# Shaping an antibody interface against NusB

The target was NusB, a transcription antitermination factor from Lactobacillus. Its binding site was a mostly helical surface with adjoining loops, and the binder was an antibody Fv.

Target sequence: MNQHESRKVAMQAVYLANQELDLSAEDVEAKVVATLNLKQLSAYSKKLVEGVLENREDLQSELTNHLKKGWRLERVSQIVVAIMEVALFEIK

Starting Fv: VH: EVQLQQSGVELVRAGSSVKMSCKASGYTFTLYAMNWVKQRPGQGLEWIGYNHPLIDLTAYNEKFKGKTTLTVDKSSSTAYMQLRSLTSEDSAVYFCARLPEGRSKNPGYYWGQGTTLTVSS VL: DIQMTQIPSSLSASLGDRVSISCRASQDISNRLNWYQQKPDGTIKLLIYFASNLQSGVPSRFSGSGSGTDYSLTISNLEQEDIATYFCQQSRPLTYTFGGGTKLEIK

Backbone model:
């Protein structure tokens, strides 16, 4: 699995995780592996997923600061939020 | 104005397959999951699954995994559902729908008009 | 799979009444619970999302409550237009499940 594919899997995982906020990283990773019919996550996918989940509050706060006035993350397309969280984590 | 326009009534024989469509307009098709829901006459709603076009994510109700295939054509903003090995239990109205996503508070929850499928022996 | 038990399956009430419909999940769904109305002509609309938030354009006589596994839809001051079937739906991401529905009739 190349980095592009690993990043896509991480975006799928973060998308699912953002809808079930009470799951641990391990639970999210297991759920994603089952949903996508994978043997396991790549090391890069796992790094992205865990990094985003460990830093979710800070990432979402930073994204919220760049939204249009009066907008909240809950009103943005949830896949766009997930993509931006992964991208923002990778830049750091 | 958002619309989910579903394909017309289907009358098919048991044992065959059918593929129905749901064309979306009025929003960016790839940004939201497209759900499919079954309703048998006089019965409740059953979630079949969804496809999220942007990330190629498909999720199925376990009951329907062997029965259905969900696909999309991003260029035409159209979602498809194929049902195979049809029986009388598959006779129902099938809806496509953009449903609320998790904790989303985004307005614009939309249902198609439904496609009626009748399976004859 | 998360099972949704919706009660009652049917309900008969008078204009102006206050009624409640119950949904119980087989496990915690953390307020990921929507309520839908299906009119007799088959059209479906969202009433309540995330357990208690009223959808835009829905009359304030509809309200949702609950948490964890137990949720309710309350309709105050029943009107003729409220004749419909009502469904709850859990919205946790991998599998969604609808309740069995409640058919509401006005005497």
């Amino acid at each position: 699995m190349n980095q592009h594919e690993s990043r896509k899997v991480a975006m799928q995982a973060v998308y699912l995780a953002n809808q079930e906020l009470d799951l641990s990283a391990e639970d999210v990773e297991a759920k994603v592996v089952a949903t996508l019919n994978l043997k396991q996550l790549s090391a890069y996918s796992k790094k992205l997923v865990e990094g985003v989940l460990e830093n979710r509050e800070d990432l979402q706060s930073e994204l919220t600061n760049h939204l249009k006035k009066g907008w909240r993350l809950e009103r943005v397309s949830q896949i766009v939020v997930a993509i931006m969280e992964v991208a923002l984590f990778e830049i750091k | 104005e958002v619309q989910l326009q579903q394909s017309g009534v289907e009358l098919v024989r048991a044992g065959s397959s059918v593929k129905m469509s749901c064309k979306a307009s009025g929003y960016t098709f790839t940004l939201y999951a497209m759900n499919w829901v079954k309703q048998r006459p006089g019965q409740g709603l059953e979630w079949i699954g969804y496809n999220h076009p942007l990330i190629d994510l498909t999720a199925y109700n376990e009951k329907f995994k062997g029965k259905t295939t969900l696909t999309v054509d991003k260029s035409s903003s159209t979602a498809y559902m194929q049902l195979r090995s049809l029986t009388s239990e598959d006779s129902a109205v099938y809806f496509c729908a953009r449903l609320p996503e998790g904790r989303s508070k985004n307005p614009g929850y939309y249902w198609g008009q439904g496609t009626t499928l009748t399976v004859s022996s | 799979d998360i099972q949704m038990t919706q009660i009652p399956s049917s309900l008969s009430a008078s204009l102006g009444d206050r009624v409640s419909i119950s949904c119980r999940a087989s496990q915690d769904i953390s307020n990921r619970l929507n309520w839908y109305q299906q009119k007799p002509d088959g059209t479906i609309k969202l009433l309540i999302y995330f357990a208690s938030n009223l959808q835009s354009g829905v009359p304030s006589r509809f309200s949702g409550s609950g948490s964890g596994t137990d949720y309710s839809l309350t309709i105050s001051n029943l009107e003729q237009e409220d004749i419909a079937t009502y469904f709850c739906q859990q919205s946790r991401p991998l599998t969604y499940t609808f309740g069995g529905g409640t058919k509401l009739e006005i005497k």

HC and LC mark the binder's heavy- and light-chain residues; unprefixed residues belong to the target. Numbering is sequential along each chain. All structures and binding outcomes were predicted by computer, not measured. Each round changed the baseline, the best design so far.

## Round 1

HC A33->P/HC N106->D replaced residues that grazed Y15 and R75, respectively. The mutant was classified as affinity-enhancing in the prediction and became the baseline.

HC P33 still grazed Y15, HC D106 brushed E74, and HC G102 lost its backbone hydrogen bond to Q19. These contacts did not explain the gain, and neither change was tested alone.

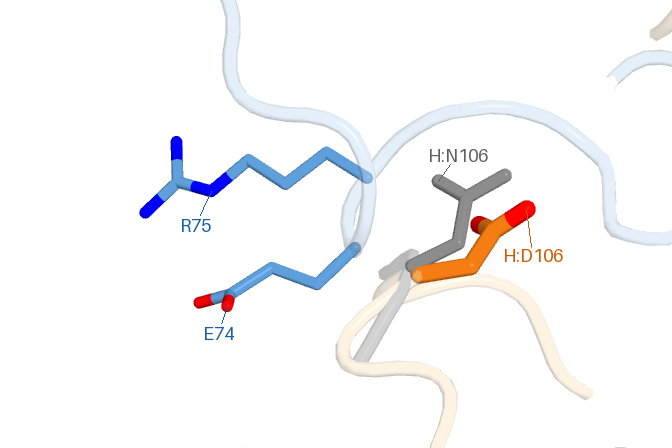
HC N106->D near E74 and R75, with the old side chain gray, the new one orange and target residues blue. Each close-up shows one of several predicted models, with close polar atoms joined by dashes; the text goes by what most predictions agree on, which may be fewer bonds.

## Round 2

LC R32->S shortened a CDR-L1 residue that hydrogen-bonded to the Q19 backbone. The binder was predicted to bind about as well, so the baseline stood.

The serine hydrogen-bonded to E20 and LC S30 to D22, while LC P93 met L16. These contacts may have offset the lost bond.

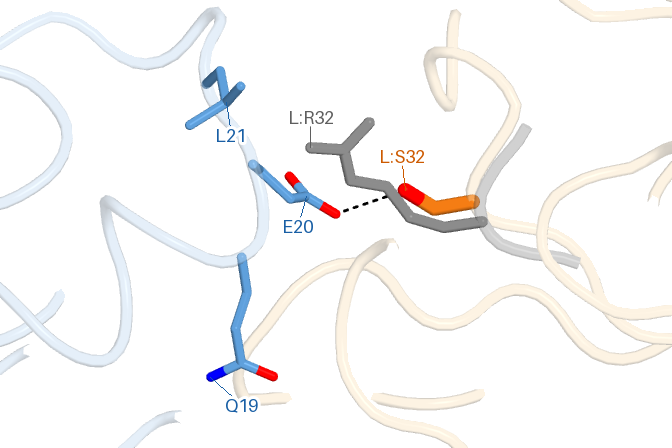
LC R32->S beside Q19, E20 and L21.

## Round 3

HC H52->V/HC E101->N replaced a histidine resting against Y15 and I79 and a glutamate that pressed on Y15 and hydrogen-bonded to it. According to the model, the pair decreased binding, and it was dropped.

The valine kept only I79, and the asparagine merely skimmed Q19 and Q78. Releasing Y15 at both positions was a plausible cause.

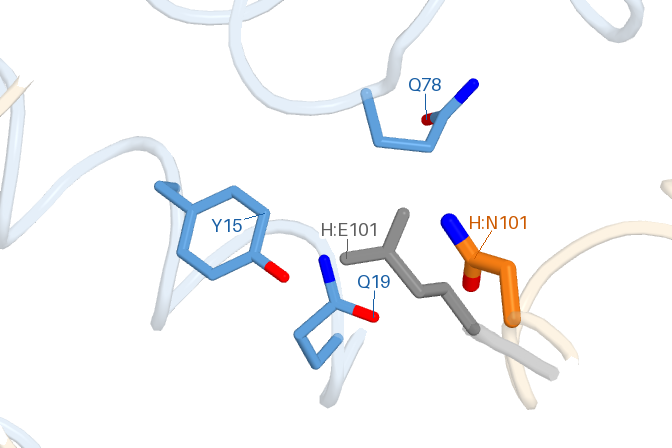
HC E101->N with Y15, Q19 and Q78.

## Round 4

HC E101->W changed that same CDR-H3 partner of Y15 on its own. The prediction classed the mutant as strongly affinity-reducing, and the glutamate stayed.

The binder could not be placed reliably, so its new contacts were unknown. A bulky indole may have been unable to fit where the carboxylate had accepted a hydrogen bond.

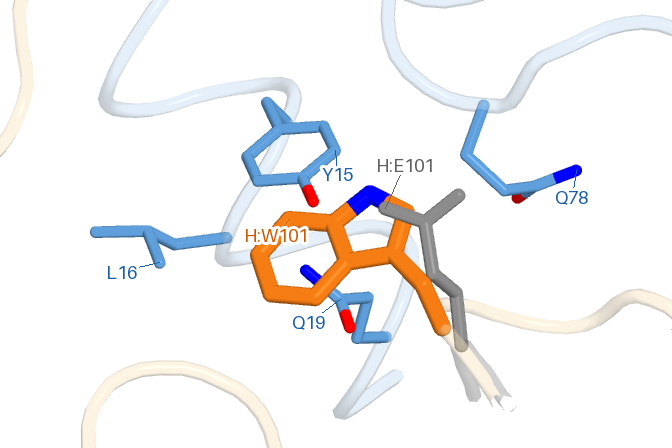
HC E101->W laid onto the earlier design's pose, with Y15, L16, Q19 and Q78.

## Round 5

HC G102->F added a ring where a CDR-H3 glycine had scarcely reached Q19. The binder was expected to bind much as before, and the baseline was unchanged.

The phenylalanine lay against Q19, but covering a polar amide probably offered little hydrophobic reward.

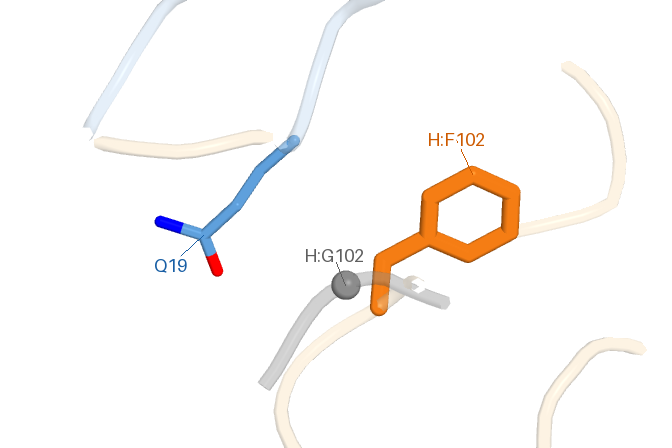
HC G102->F beside Q19.

## Round 6

LC P93->I replaced a CDR-L3 proline nestled against Q19 and E20. In the model, this increased binding, and it joined the baseline.

The isoleucine only brushed E20 and K31. HC E101 eased off Y15, HC R103 left L21, and LC R32 lost its bond to Q19. The contacts did not account for the gain, though removing proline might have relaxed the loop.

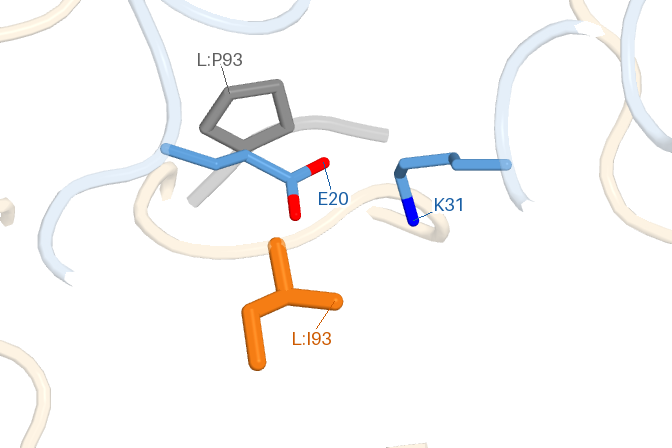
LC P93->I near E20 and K31, with the old binder laid onto the new pose.

## Round 7

HC I55->Q altered a CDR-H2 residue that contacted Q12, Y15 and I79 and hydrogen-bonded to Q12 through its backbone. The predicted classification was affinity-reducing, so the baseline stood.

The glutamine kept the backbone bond but lay against K8, M11 and Q12. Losing hydrophobic contact with Y15 and I79 probably mattered in this background.

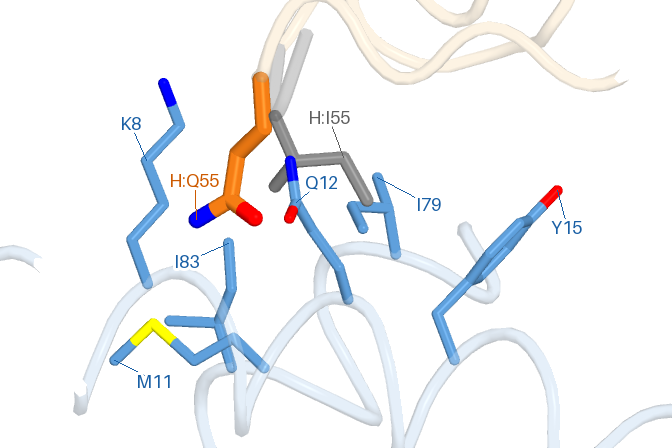
HC I55->Q among K8, M11, Q12, Y15, I79 and I83.

## Round 8

HC H52->Q/HC I55->Q repeated that change and also replaced the histidine lying against Y15 and I79. The pair was predicted to make the binder bind better, and both changes entered the baseline.

HC Q52 hydrogen-bonded to Q12 and touched I79, while HC Q55 settled on I79 and I83. HC Y50 also bonded to Q12, and HC L57 shifted from Y15 and L16 to K8 and L36. Comparison with round 7 isolated the benefit of HC Q52 when HC Q55 was present, perhaps because it reorganized the loop around Q12.

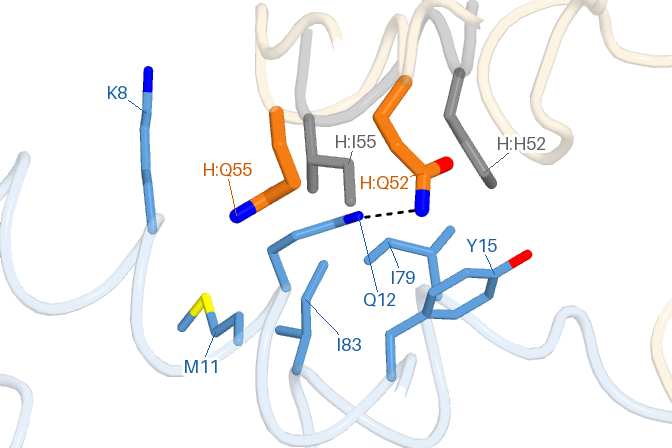
HC H52->Q/HC I55->Q among K8, M11, Q12, Y15, I79 and I83.

## Round 9

HC L57->H replaced the leucine now seated against K8, Q12 and L36. According to the model, binding decreased sharply, and the leucine stayed.

The histidine kept K8 and L36 and hydrogen-bonded to Q12, but HC Q52 lost its own bond there and HC Q55 left I79 and I83. The new polar group may have competed for Q12.

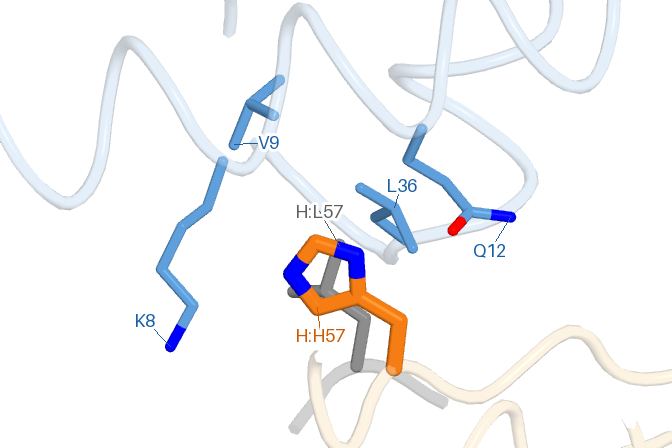
HC L57->H with K8, V9, Q12 and L36.

## Round 10

HC L54->E/LC R32->Y replaced a leucine touching I83 and an arginine that was again bonded to the Q19 backbone. The mutant was computed to be strongly affinity-reducing and was discarded.

The glutamate met I79 and the tyrosine L21, while HC Y50 and HC Q52 lost their bonds to Q12. A charge against a hydrophobic patch was likely costly, although neither change was isolated.

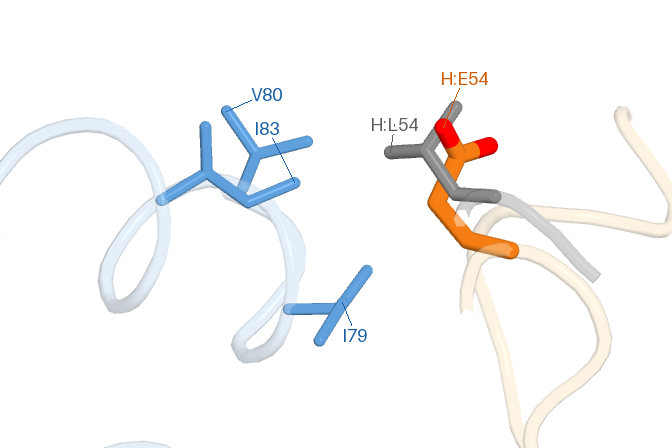
HC L54->E beside I79, V80 and I83.

## Round 11

HC L31->D/HC S104->T changed a leucine whose backbone hydrogen-bonded to S77 and a serine that bonded to the E74 backbone and touched Q78. The binder was predicted to bind far worse, so neither was kept.

Both hydrogen bonds survived, and the aspartate leaned on S77, but the threonine lost Q78. HC R103 and HC K105 gave up contacts with E74, and the salt bridge from HC D56 to K8 broke. Either change could have caused this wider loosening.

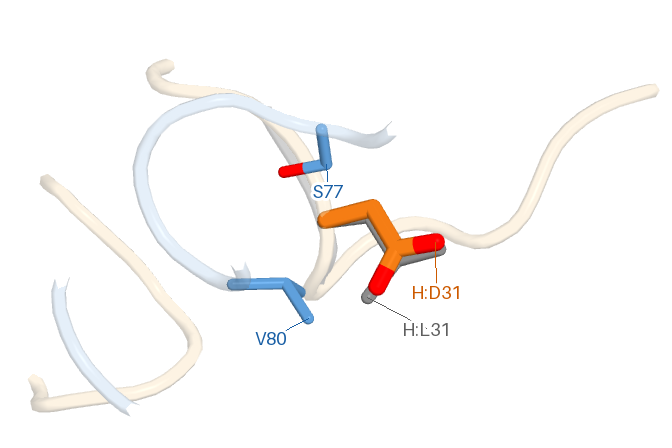
HC L31->D near S77 and V80.

## Round 12

HC Q52->F replaced the glutamine that bonded to Q12 and touched I79. In the model, binding decreased greatly, and the glutamine stayed.

The ring contacted Q12, Y15 and I79 but could not supply the hydrogen bond. HC L54 lost I83, and HC Q55 lost I79 and I83, suggesting that the loop had been displaced.

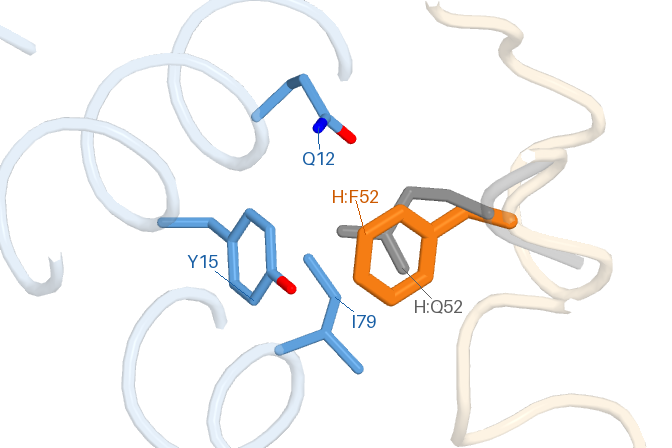
HC Q52->F with Q12, Y15 and I79.

## Round 13

HC L54->Y/LC R92->H changed residues resting on I83 and E20, respectively. The prediction classed the mutant as roughly affinity-neutral, and the baseline stood.

Both new side chains kept those partners, which may explain the tolerance, although neighboring contacts shifted and the salt bridge to K8 disappeared.

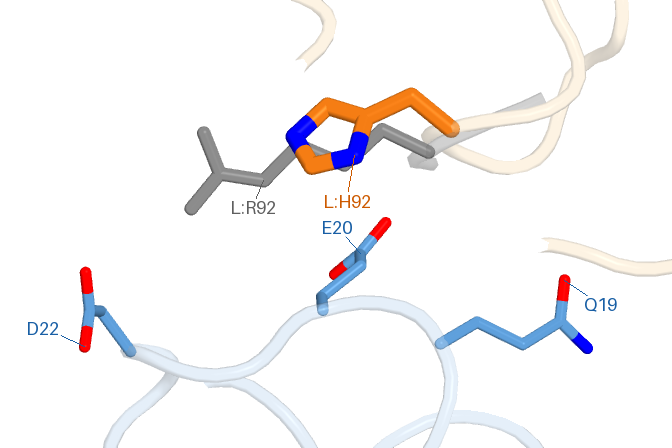
LC R92->H near Q19, E20 and D22.

## Round 14

HC T58->F enlarged a CDR-H2 residue that only skirted T35 and L36. The binder was expected to bind worse, so the threonine stayed.

The ring hardly reached T35, yet HC Y50 and HC Q52 lost their bonds to Q12, and HC L57 traded K8 for Y15. The effect was probably indirect, acting through the loop's position.

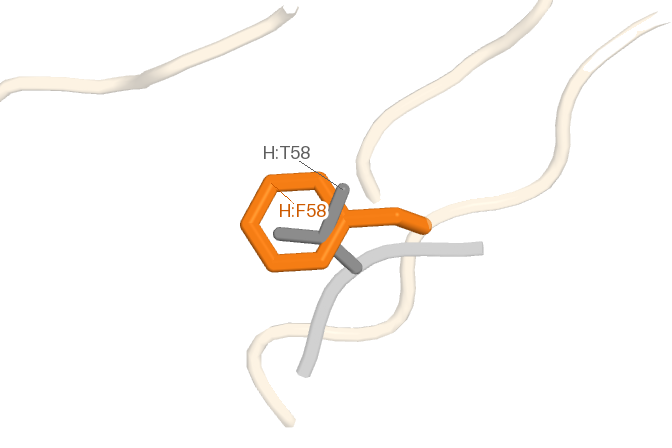
HC T58->F, with no target residue close enough to draw.

## Round 15

HC S104->D put a charge where the serine had bonded to the E74 backbone and touched Q78. According to the model, this decreased binding, and it was dropped.

The aspartate found no stable partner, and HC R103 lost E74. Unlike serine, aspartate normally cannot donate a side-chain hydrogen bond, and acidic E74 may also have repelled it.

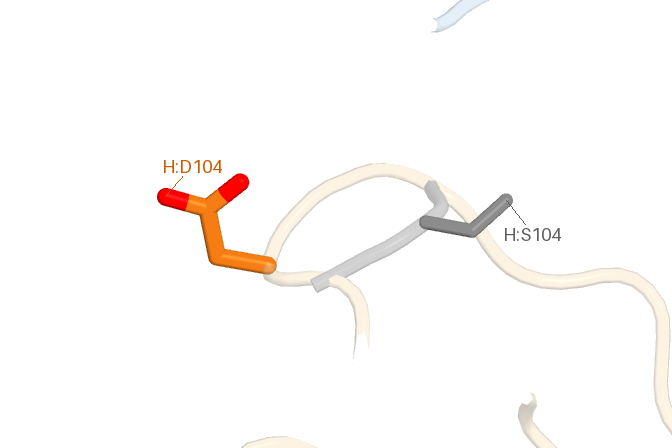
HC S104->D, with the old binder laid onto the new pose and no target residue close enough to draw.

## Round 16

LC R32->Y/LC I93->P replaced the arginine bonded to the Q19 backbone and restored proline where isoleucine touched E20. The mutant's predicted classification was affinity-reducing, and the baseline stood.

The tyrosine bonded to the Q19 and L21 backbones, the proline met L16 and E20, and LC R92 formed a salt bridge with E20. However, HC R103 lost E74, and LC L94 lost its backbone bond to K31. A penalty for proline would agree with round 6, but the tyrosine could also have contributed.

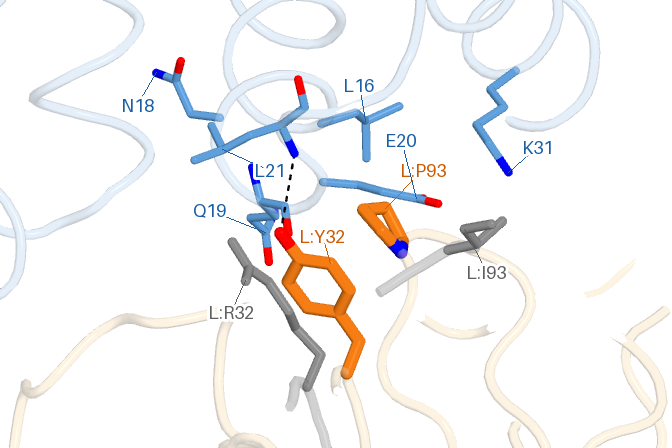
LC R32->Y/LC I93->P with L16, N18, Q19, E20, L21 and K31.

## What NusB wanted from a binder

The best design came from round 8 and carried HC A33->P/HC H52->Q/HC I55->Q/HC N106->D/LC P93->I. It was predicted to bind far better than the start, with a confidently modelled interface.

Final Fv: VH: EVQLQQSGVELVRAGSSVKMSCKASGYTFTLYPMNWVKQRPGQGLEWIGYNQPLQDLTAYNEKFKGKTTLTVDKSSSTAYMQLRSLTSEDSAVYFCARLPEGRSKDPGYYWGQGTTLTVSS VL: DIQMTQIPSSLSASLGDRVSISCRASQDISNRLNWYQQKPDGTIKLLIYFASNLQSGVPSRFSGSGSGTDYSLTISNLEQEDIATYFCQQSRILTYTFGGGTKLEIK

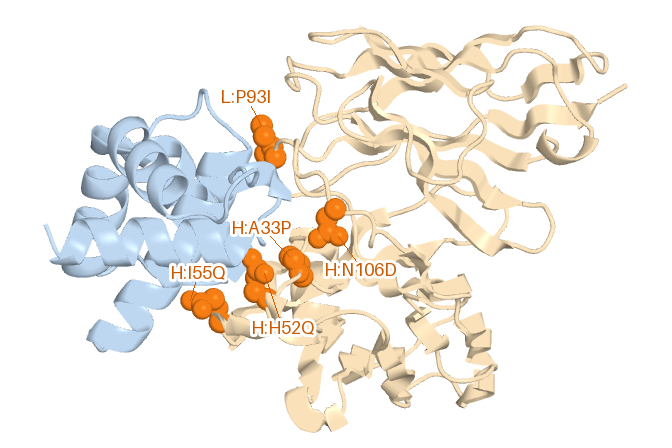
The final complex, with the target pale blue, the binder pale orange and side chains that differ from the start as orange spheres.

The predictions favored a CDR-H2 that combined hydrogen bonding with nonpolar contact. HC Y50 and HC Q52 offered polar groups to Q12, HC L54 and HC Q55 covered the I79 and I83 patch, acidic HC D56 paired with K8, and nonpolar HC L57 reached L36. In CDR-H3, they favored glutamate at HC 101 facing Y15 and a small hydroxyl at HC 104 facing the E74 backbone. On the light chain, isoleucine was preferred to proline at LC 93, while LC L94, never varied, held L16, K31 and T35.

The predictions argued against bulky aromatics at HC 52, HC 58 and HC 101, histidine at HC 57, and acid at HC 104 or, less certainly, HC 54. Added contacts alone were a poor guide: the favored design kept the network around Q12 intact while holding Y15 and E74.